The target is the small subunit of an NADH-dependent nitrite reductase from Actinomycetes.

Target sequence: MTQPALPTTPADGGSWVHVADLKDVGRRKRKQVEVGGCPIALFLVDDEVFAVDDTCIHQEKSLAKGTLLNGQVICPGHQWRFDPRTGEPQDQDGRLATYAVQVTEEGAVLVDPNPATPRVPTTAESAITSGGAS

Starting design, a 93-residue minibinder: QRLLKILDKVISKKEDGVTEIYSGDPNSEKSDMLAIWFRDGKINGLAWDIRGYKESIPNASNKDFIKFLNDALSKSKDKEFRLVLKRLIKYLQ

Co-folded model of the target and the binder:
């Protein structure tokens, strides 16, 4: 495991993995990456990079293939909206795991693959994208 | 026109998921964006980002999607992108 461009040990005891360059995340404000077989979605919101599970909690759709609008990621399957800062869906229970991110002065995006907050499954039915209507 | 061909491909294939259509470079703040969700062969969501106005509408009737797209037209100035919006409105009618 290499910790590029940063001399200090991570404060939370995690392991930093260089997963992307900032310029690549910035191309579409999003990027799917993989750490140890785990797909992680990166989102650039207000010049800050956030990392969450790439696999939507409702159905197994890739959130990096969704749309980022007004700082919310909208799932390509059922249009659940997630806050990439917290992993929380807008109108449902559950939560995507979040991951700590560092961006070096050279633009390396580092992620600790040990979740900062854990994934929580949703109790919502496998119905399509309705938050409260059918 | 290039954007109309992209739209026609999207609505003919009807692949589950979301497709984004941009008026120009996706990384440019000057580009307009239309996002189209398909599920089970039908449009089940739309979103747009046009000149800084950003809206989305989840699963709705075609009538409501058309109203949503007319709002996008009221904000769009890019000639080719406006044709995309009009073509999608016609498709939903």
């Amino acid at each position: 495991m290499t910790q590029p461009a940063l001399p200090t040990t991570p404060a939370d005891g995690g392991s930093w993995v260089h997963v992307a360059d900032l310029k690549d995340v910035g191309r579409r404000k999003r990027k799917q990456v993989e750490v140890g077989g785990c797909p992680i979605a990166l989102f650039l919101v207000d010049d800050e990079v956030f990392a969450v599970d790439d696999t939507c909690i409702h159905q197994e759709k890739s959130l990096a293939k969704g749309t980022l609008l007004n700082g919310q990621v909208i799932c390509p399957g059922h249009q659940w909206r997630f806050d990439p800062r917290t992993g929380e869906p807008q109108d449902q229970d559950g939560r995507l795991a979040t991951y700590a991110v560092q961006v070096t002065e050279e633009g390396a995006v580092l992620v600790d693959p040990n979740p900062a907050t854990p994934r929580v499954p949703t109790t919502a039915e496998s119905a399509i994208t309705s938050g409260g209507a059918s | 026109q290039r954007l109309l061909k992209i739209l026609d491909k999207v609505i003919s294939k009807k692949e589950d998921g979301v497709t984004e259509i941009y008026s120009g470079d996706p990384n440019s703040e000057k580009s307009d964006m239309l996002a189209i969700w398909f599920r089970d062969g039908k449009i089940n969501g739309l979103a747009w980002d046009i000149r800084g106005y950003k809206e989305s509408i989840p699963n709705a009737s075609n009538k409501d999607f058309i109203k949503f797209l007319n709002d996008a037209l009221s904000k769009s100035k890019d000639k080719e992108f406006r044709l995309v919006l009009k073509r999608l409105i016609k498709y939903l009618q």

The target's site combines a basic stretch from Arg27 to Arg30, a largely nonpolar patch around Thr67, Leu69, Ile74 and Pro76, and the polar side chains of Asn70, Gln79 and Arg81. Nothing here is measured: structures and outcomes alike are computed predictions. Each trial makes several replacements in the best design so far, called the parent.

How would G17V+N27Y+S56I change the interaction with the target?

Result: It is predicted to weaken it. Binder Asn27, in a loop, trades a hydrogen bond to the target's Arg27 backbone for tyrosine packing against Arg27 and Arg28. On the binder's fourth strand, Ile56 meets target Ile74 but loses serine's hydrogen bond to Arg81, while position 17 stays marginal. The added packing may not repay the lost bonds.

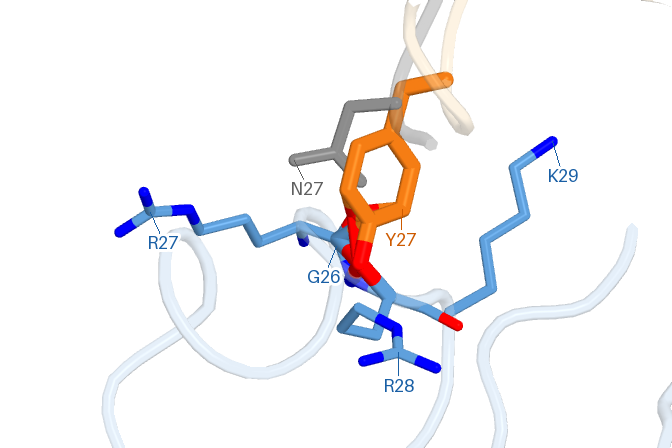
N27Y beside target Gly26 to Lys29, with the old side chain gray, the new one orange and target residues blue. Dashes in these pictures mark polar contacts in a single prediction; the description keeps to bonds found in a majority of the models.

Is binding better after V10I+K54Q+S56E, or not?

Result: Not. It is predicted to be far worse, with no reliable placement of the binder. In the parent, Lys54 lies against target Leu69 and Asn70, Ser56 bonds to Arg81, and helical Val10 makes no lasting contact. Disturbing the fourth strand is a plausible cause.

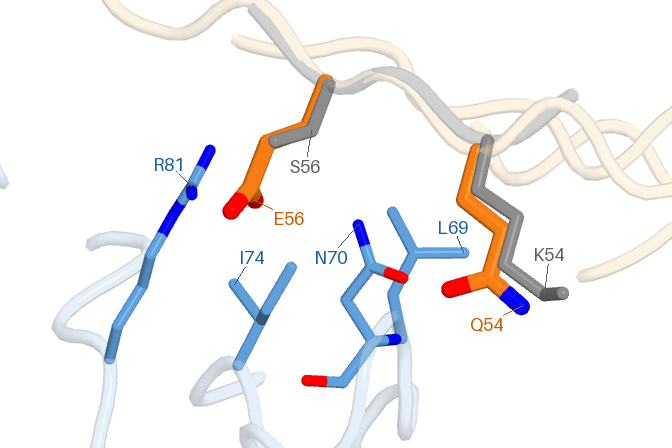
S56E and K54Q, overlaid on the parent's pose, with target Leu69, Asn70, Ile74 and Arg81.

Imagine a binder that differs from the parent only by R39K+D49L. How would its affinity compare?

Result: Much lower predicted affinity, and no trustworthy complex. Binder Arg39, on the second strand, touches and hydrogen-bonds to target His78, while third-strand Asp49 only grazes Leu69. Either the lost guanidinium group or the lost acid could matter.

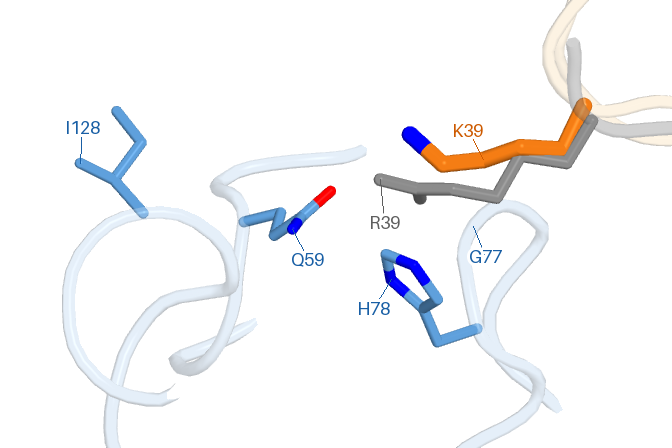
R39K with target Gln59, Gly77, His78 and Ile128.

If we introduce W37F+R39N, should we expect the binder to improve?

Result: Yes, improvement is expected, and this becomes the parent. On the binder's second strand, Phe37 keeps tryptophan's contacts with target Thr67, Ile74, Pro76 and Gln79, but loses the hydrogen bond to the Cys75 backbone. Binder Asn39 gives up the His78 bond and merely brushes that loop. Smaller side chains may seat better, though the contacts alone don't explain the gain.

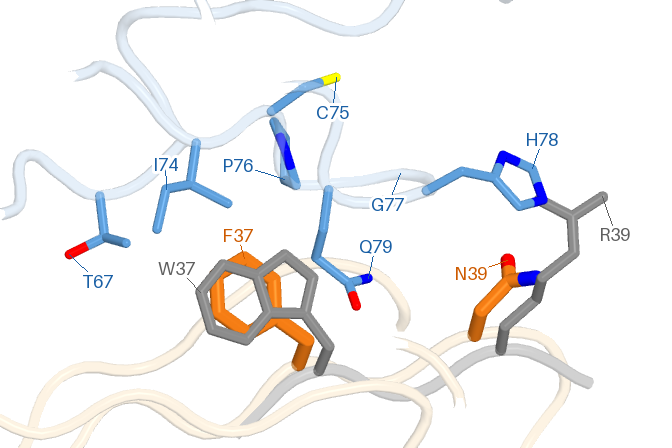
W37F and R39N with target Thr67 and Ile74 to Gln79.

Will G17M+F37I+N44L let the binder engage the target more strongly?

Result: No, far less strongly in the prediction, which finds no dependable arrangement. The binder loses its ring at 37 and the third-strand amide of Asn44, which bonds to target Gln79 and the Gly77 backbone. Both seem likelier causes than peripheral position 17.

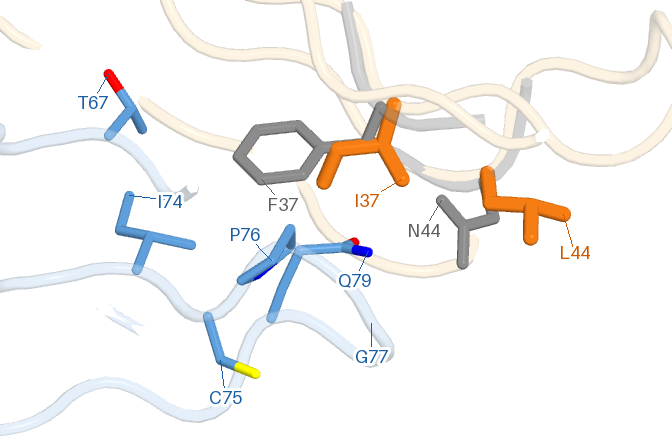
F37I and N44L, overlaid on the parent's pose, with target Thr67, Ile74, Pro76, Gly77 and Gln79.

How would N27E+F37L change the interaction?

Result: It would weaken it greatly, by prediction, leaving the binder's position uncertain. The parent's Asn27 bonds to the target's Arg27 backbone, and its Phe37 covers Ile74 and Pro76. Leucine, like isoleucine, may be a poor substitute for a flat ring, although the loop changes too.

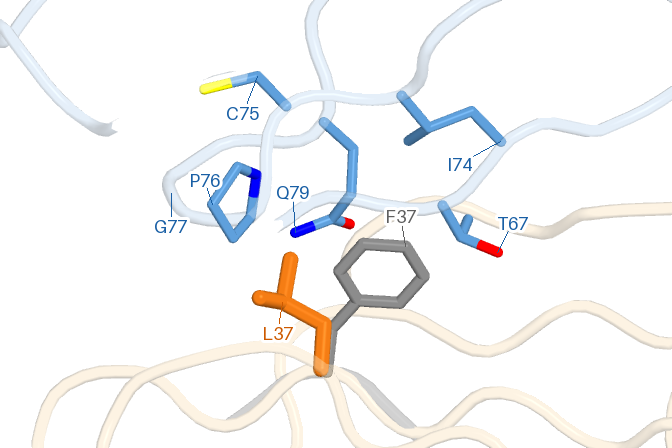
F37L, overlaid on the parent's pose, with target Thr67, Ile74, Pro76 and Gln79.

Is binding better after E20N+F38S+D49Y, or not?

Result: Not. Modelled binding is far worse, with no convincing fit. Binder Glu20, on the first strand, forms salt bridges with target Arg28 and Arg30 and a hydrogen bond with Thr67. Neutral asparagine cannot supply that charge pairing. Binder Phe38 and Asp49 hardly reach the target, but losing a bulky phenylalanine could unsettle the fold.

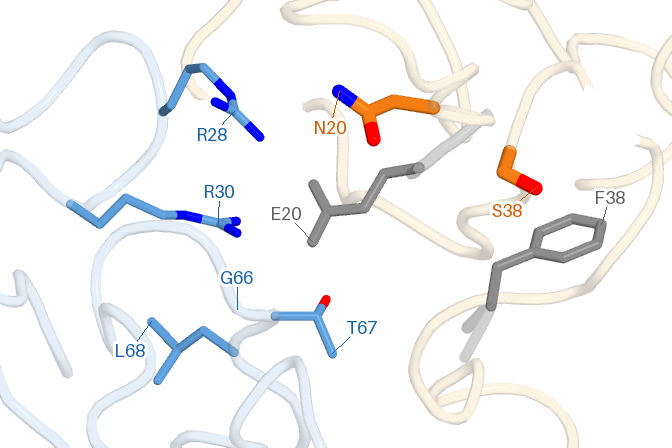
E20N and F38S, overlaid on the parent's pose, with target Arg28, Arg30 and Thr67.

Suppose the parent changes only by N27S+M33L+I57H. How would its affinity compare?

Result: Much lower computed affinity, without a credible docking. Shorter serine may miss the bond that binder Asn27 makes to the target's Arg27 backbone. Binder Met33 only skims Thr67 and Leu69, and Ile57 has no stable target contact, so the contacts explain little of so large a drop.

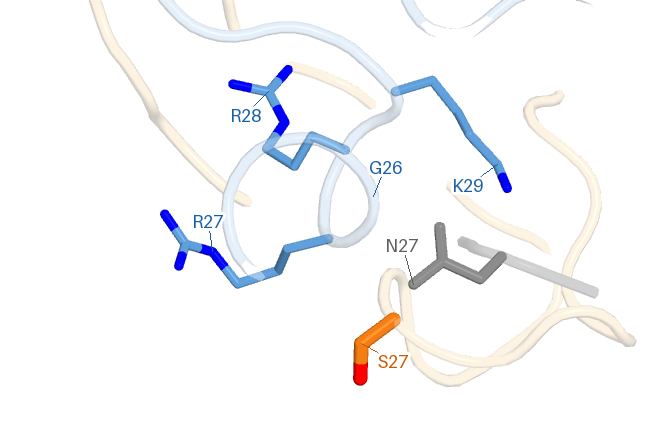
N27S, overlaid on the parent's pose, with target Gly26 to Lys29.

If we introduce A47I+P58W, should we expect improvement?

Result: No, expect a steep decline, with the complex unresolved. Binder Ala47, on the third strand, sits at the edge of target Leu69, and fourth-strand Pro58 rests on Gln79. Both replacements add bulk where there may be no room.

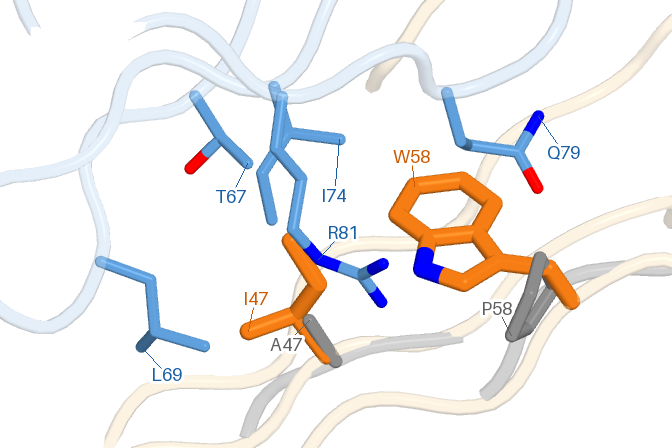
P58W and A47I, overlaid on the parent's pose, with target Leu69, Ile74 and Gln79.

Will V18I+Y22K let the binder engage more strongly?

Result: No, far less strongly as modelled, and no placement is reliable. On the binder's first strand, Val18 fits against target Gly66 and Tyr22 lightly touches Arg30. Isoleucine could crowd the glycine, while lysine brings positive charge toward an already basic stretch.

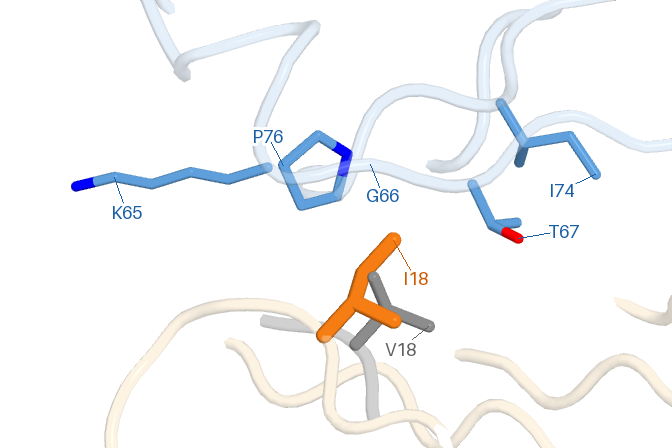
V18I with target Lys65, Gly66, Thr67 and Pro76.

How would K54Y+S56W change the interaction?

Result: It is predicted to strengthen it, and both replacements carry forward. Binder Tyr54 keeps lysine's packing against target Leu69 and Asn70 and adds a hydrogen bond to Asn70. Binder Trp56 exchanges serine's Arg81 bond for contact across Ile74, Gln79 and Arg81, plus a bond to Gln79. Nearby, binder Asn44 gains a backbone bond to Gln79 and loses its bond to Gly77. Rings bearing polar groups seem to suit this mixed surface, though neither earns the credit alone.

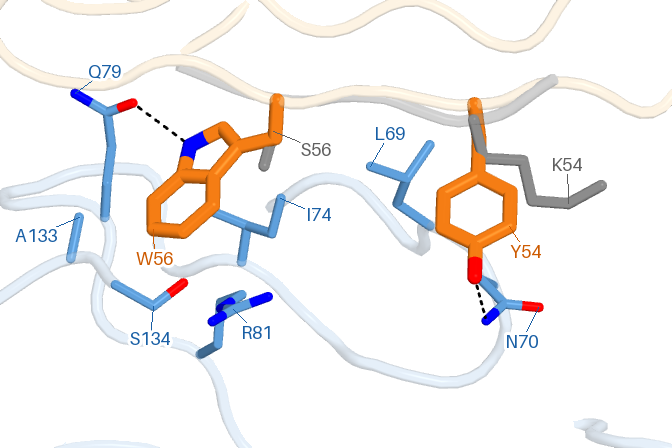
S56W and K54Y with target Leu69, Asn70, Ile74, Gln79 and Arg81.

Is binding better after P26W+F37H+N44L, or not?

Result: Not. The prediction is far worse and gives no clear binding mode. Histidine is smaller and more polar than binder Phe37, probably a poor match for target Ile74 and Pro76. The binder also loses its Asn44 amide near Gln79 and gains bulk at loop position 26 beside Arg28, so the cause is uncertain.

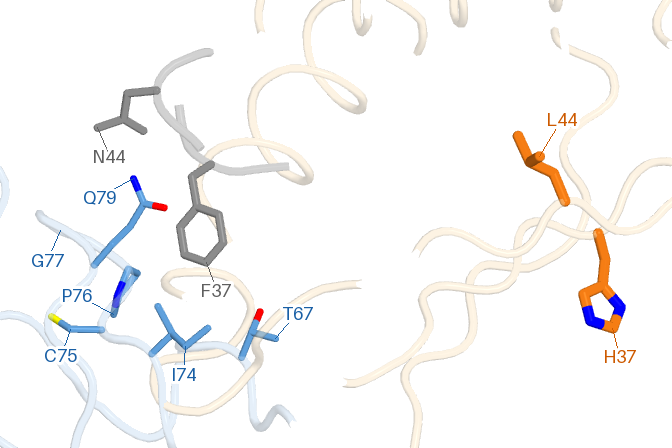
F37H and N44L, overlaid on the parent's pose, with target Thr67, Ile74, Pro76 and Gln79.

Imagine the parent with E20F+Y54Q+N59P. How would its affinity compare?

Result: Much lower predicted affinity, with no settled pose. Phenylalanine cannot make binder Glu20's salt bridges to target Arg28 and Arg30, and Gln54 removes the ring lying on Leu69 and Asn70. These losses probably outweigh the change at binder Asn59, a loop residue that scarcely meets Gln79.

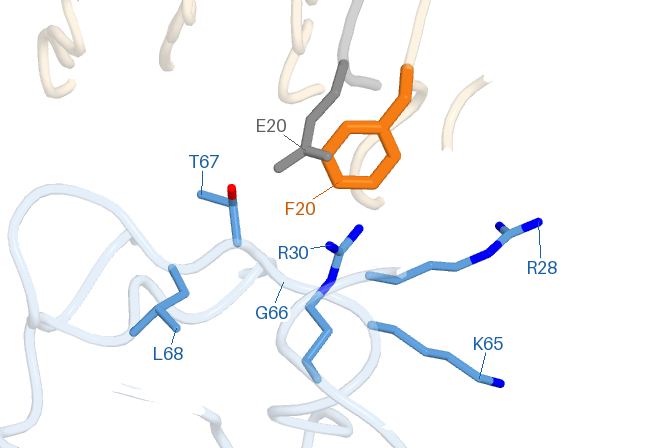
E20F with target Arg28, Arg30 and Lys65 to Leu68.

If we introduce N27P+Y54E, should we expect improvement?

Result: No, expect a decline. Binder Pro27 loses asparagine's bond and packing with target Arg27. Binder Glu54 still touches Leu69 and Asn70 and bonds to the Asn70 backbone, but lacks a ring. Either the detached loop residue or the smaller, charged side chain could be responsible.

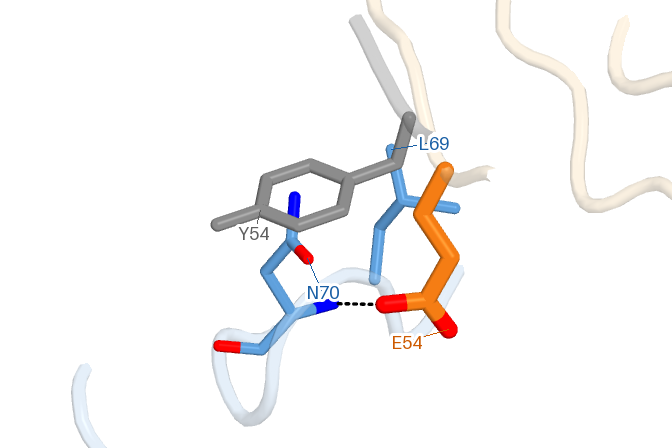
Y54E with target Leu69 and Asn70.

Will A35F+F37I let the binder engage more strongly?

Result: No, far less strongly by computation, with no dependable complex. Binder Ala35 sits against target Thr67, where phenylalanine may clash, and position 37 again loses its ring. A ring elsewhere on the second strand apparently cannot compensate.

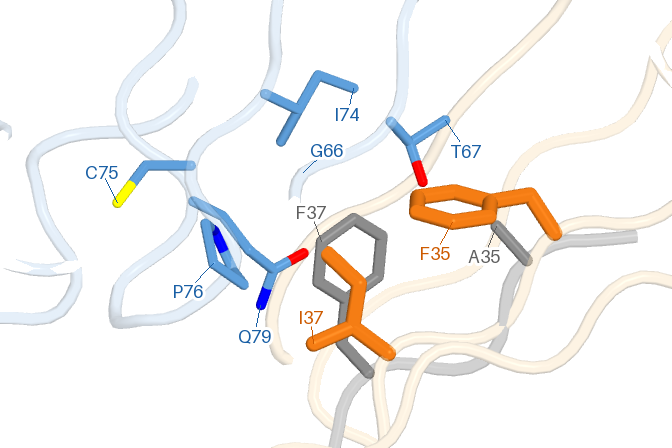
F37I and A35F, overlaid on the parent's pose, with target Thr67, Ile74, Pro76 and Gln79.

How would N27E+E55G+S76T change the interaction?

Result: It is predicted to strengthen it, and all three replacements are kept. Binder Glu27 loses the bond to the target's Arg27 backbone but lies against Gly26 and Arg27, where negative charge plausibly suits the basic stretch. Binder position 55 still just grazes Leu69, position 76 makes no lasting contact, and Asp49 now packs against Leu69. No replacement is isolated, but N27E's presence here points toward F37L as the trouble in their earlier pairing.

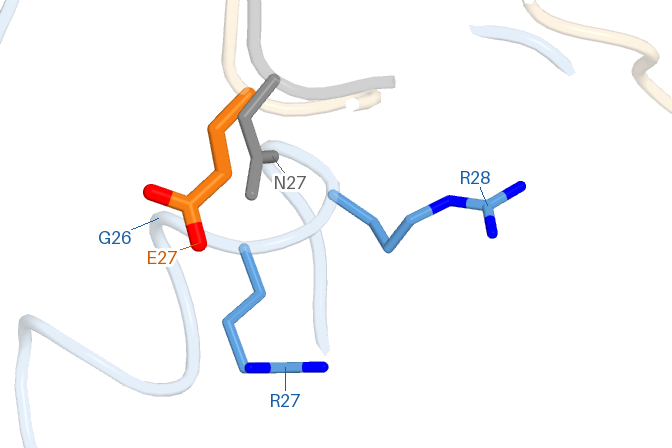
N27E with target Gly26, Arg27 and Arg28.

The best design carries N27E+W37F+R39N+K54Y+E55G+S56W+S76T. It is predicted to bind far better than the start, through a confidently modelled interface.

Final sequence: QRLLKILDKVISKKEDGVTEIYSGDPESEKSDMLAIFFNDGKINGLAWDIRGYYGWIPNASNKDFIKFLNDALSKTKDKEFRLVLKRLIKYLQ

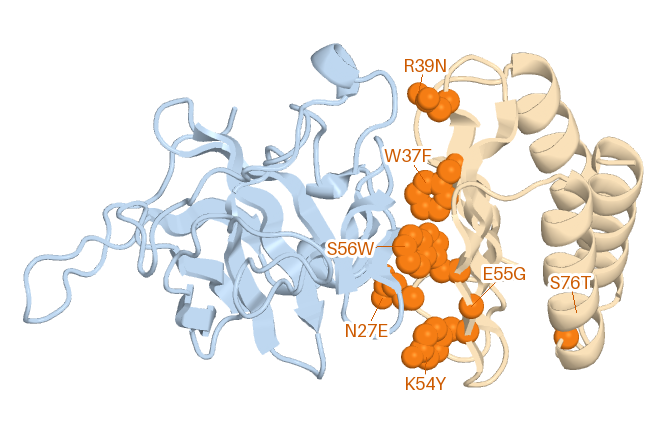
The final complex, with the target pale blue, the binder pale orange and side chains that differ from the start as orange spheres.

For this target, the predictions favor a binder sheet presenting three aromatic side chains. Phe37 supplies a nonpolar ring over target Ile74, Pro76 and Gln79. Tyr54 and Trp56 combine packing with hydrogen bonds, the first at Leu69 and Asn70, the second across Ile74, Gln79 and Arg81. Acids are favored opposite the basic stretch, with binder Glu20 pairing with target Arg28 and Arg30, and binder Glu27 beside target Arg27. Binder Asn44 offers hydrogen bonds to Gln79, Asp49 rests on Leu69, and compact Val18 and Ala35 fit against Gly66 and Thr67.

The predictions disfavor designs with an aliphatic residue or histidine at binder position 37, no acid at 20, leucine at 44, glutamine or glutamate at 54, lysine at 22, or extra bulk at 18, 35, 47 and 58. Because every replacement comes with others, these preferences are inferences, best supported where the pattern recurs, as at position 37.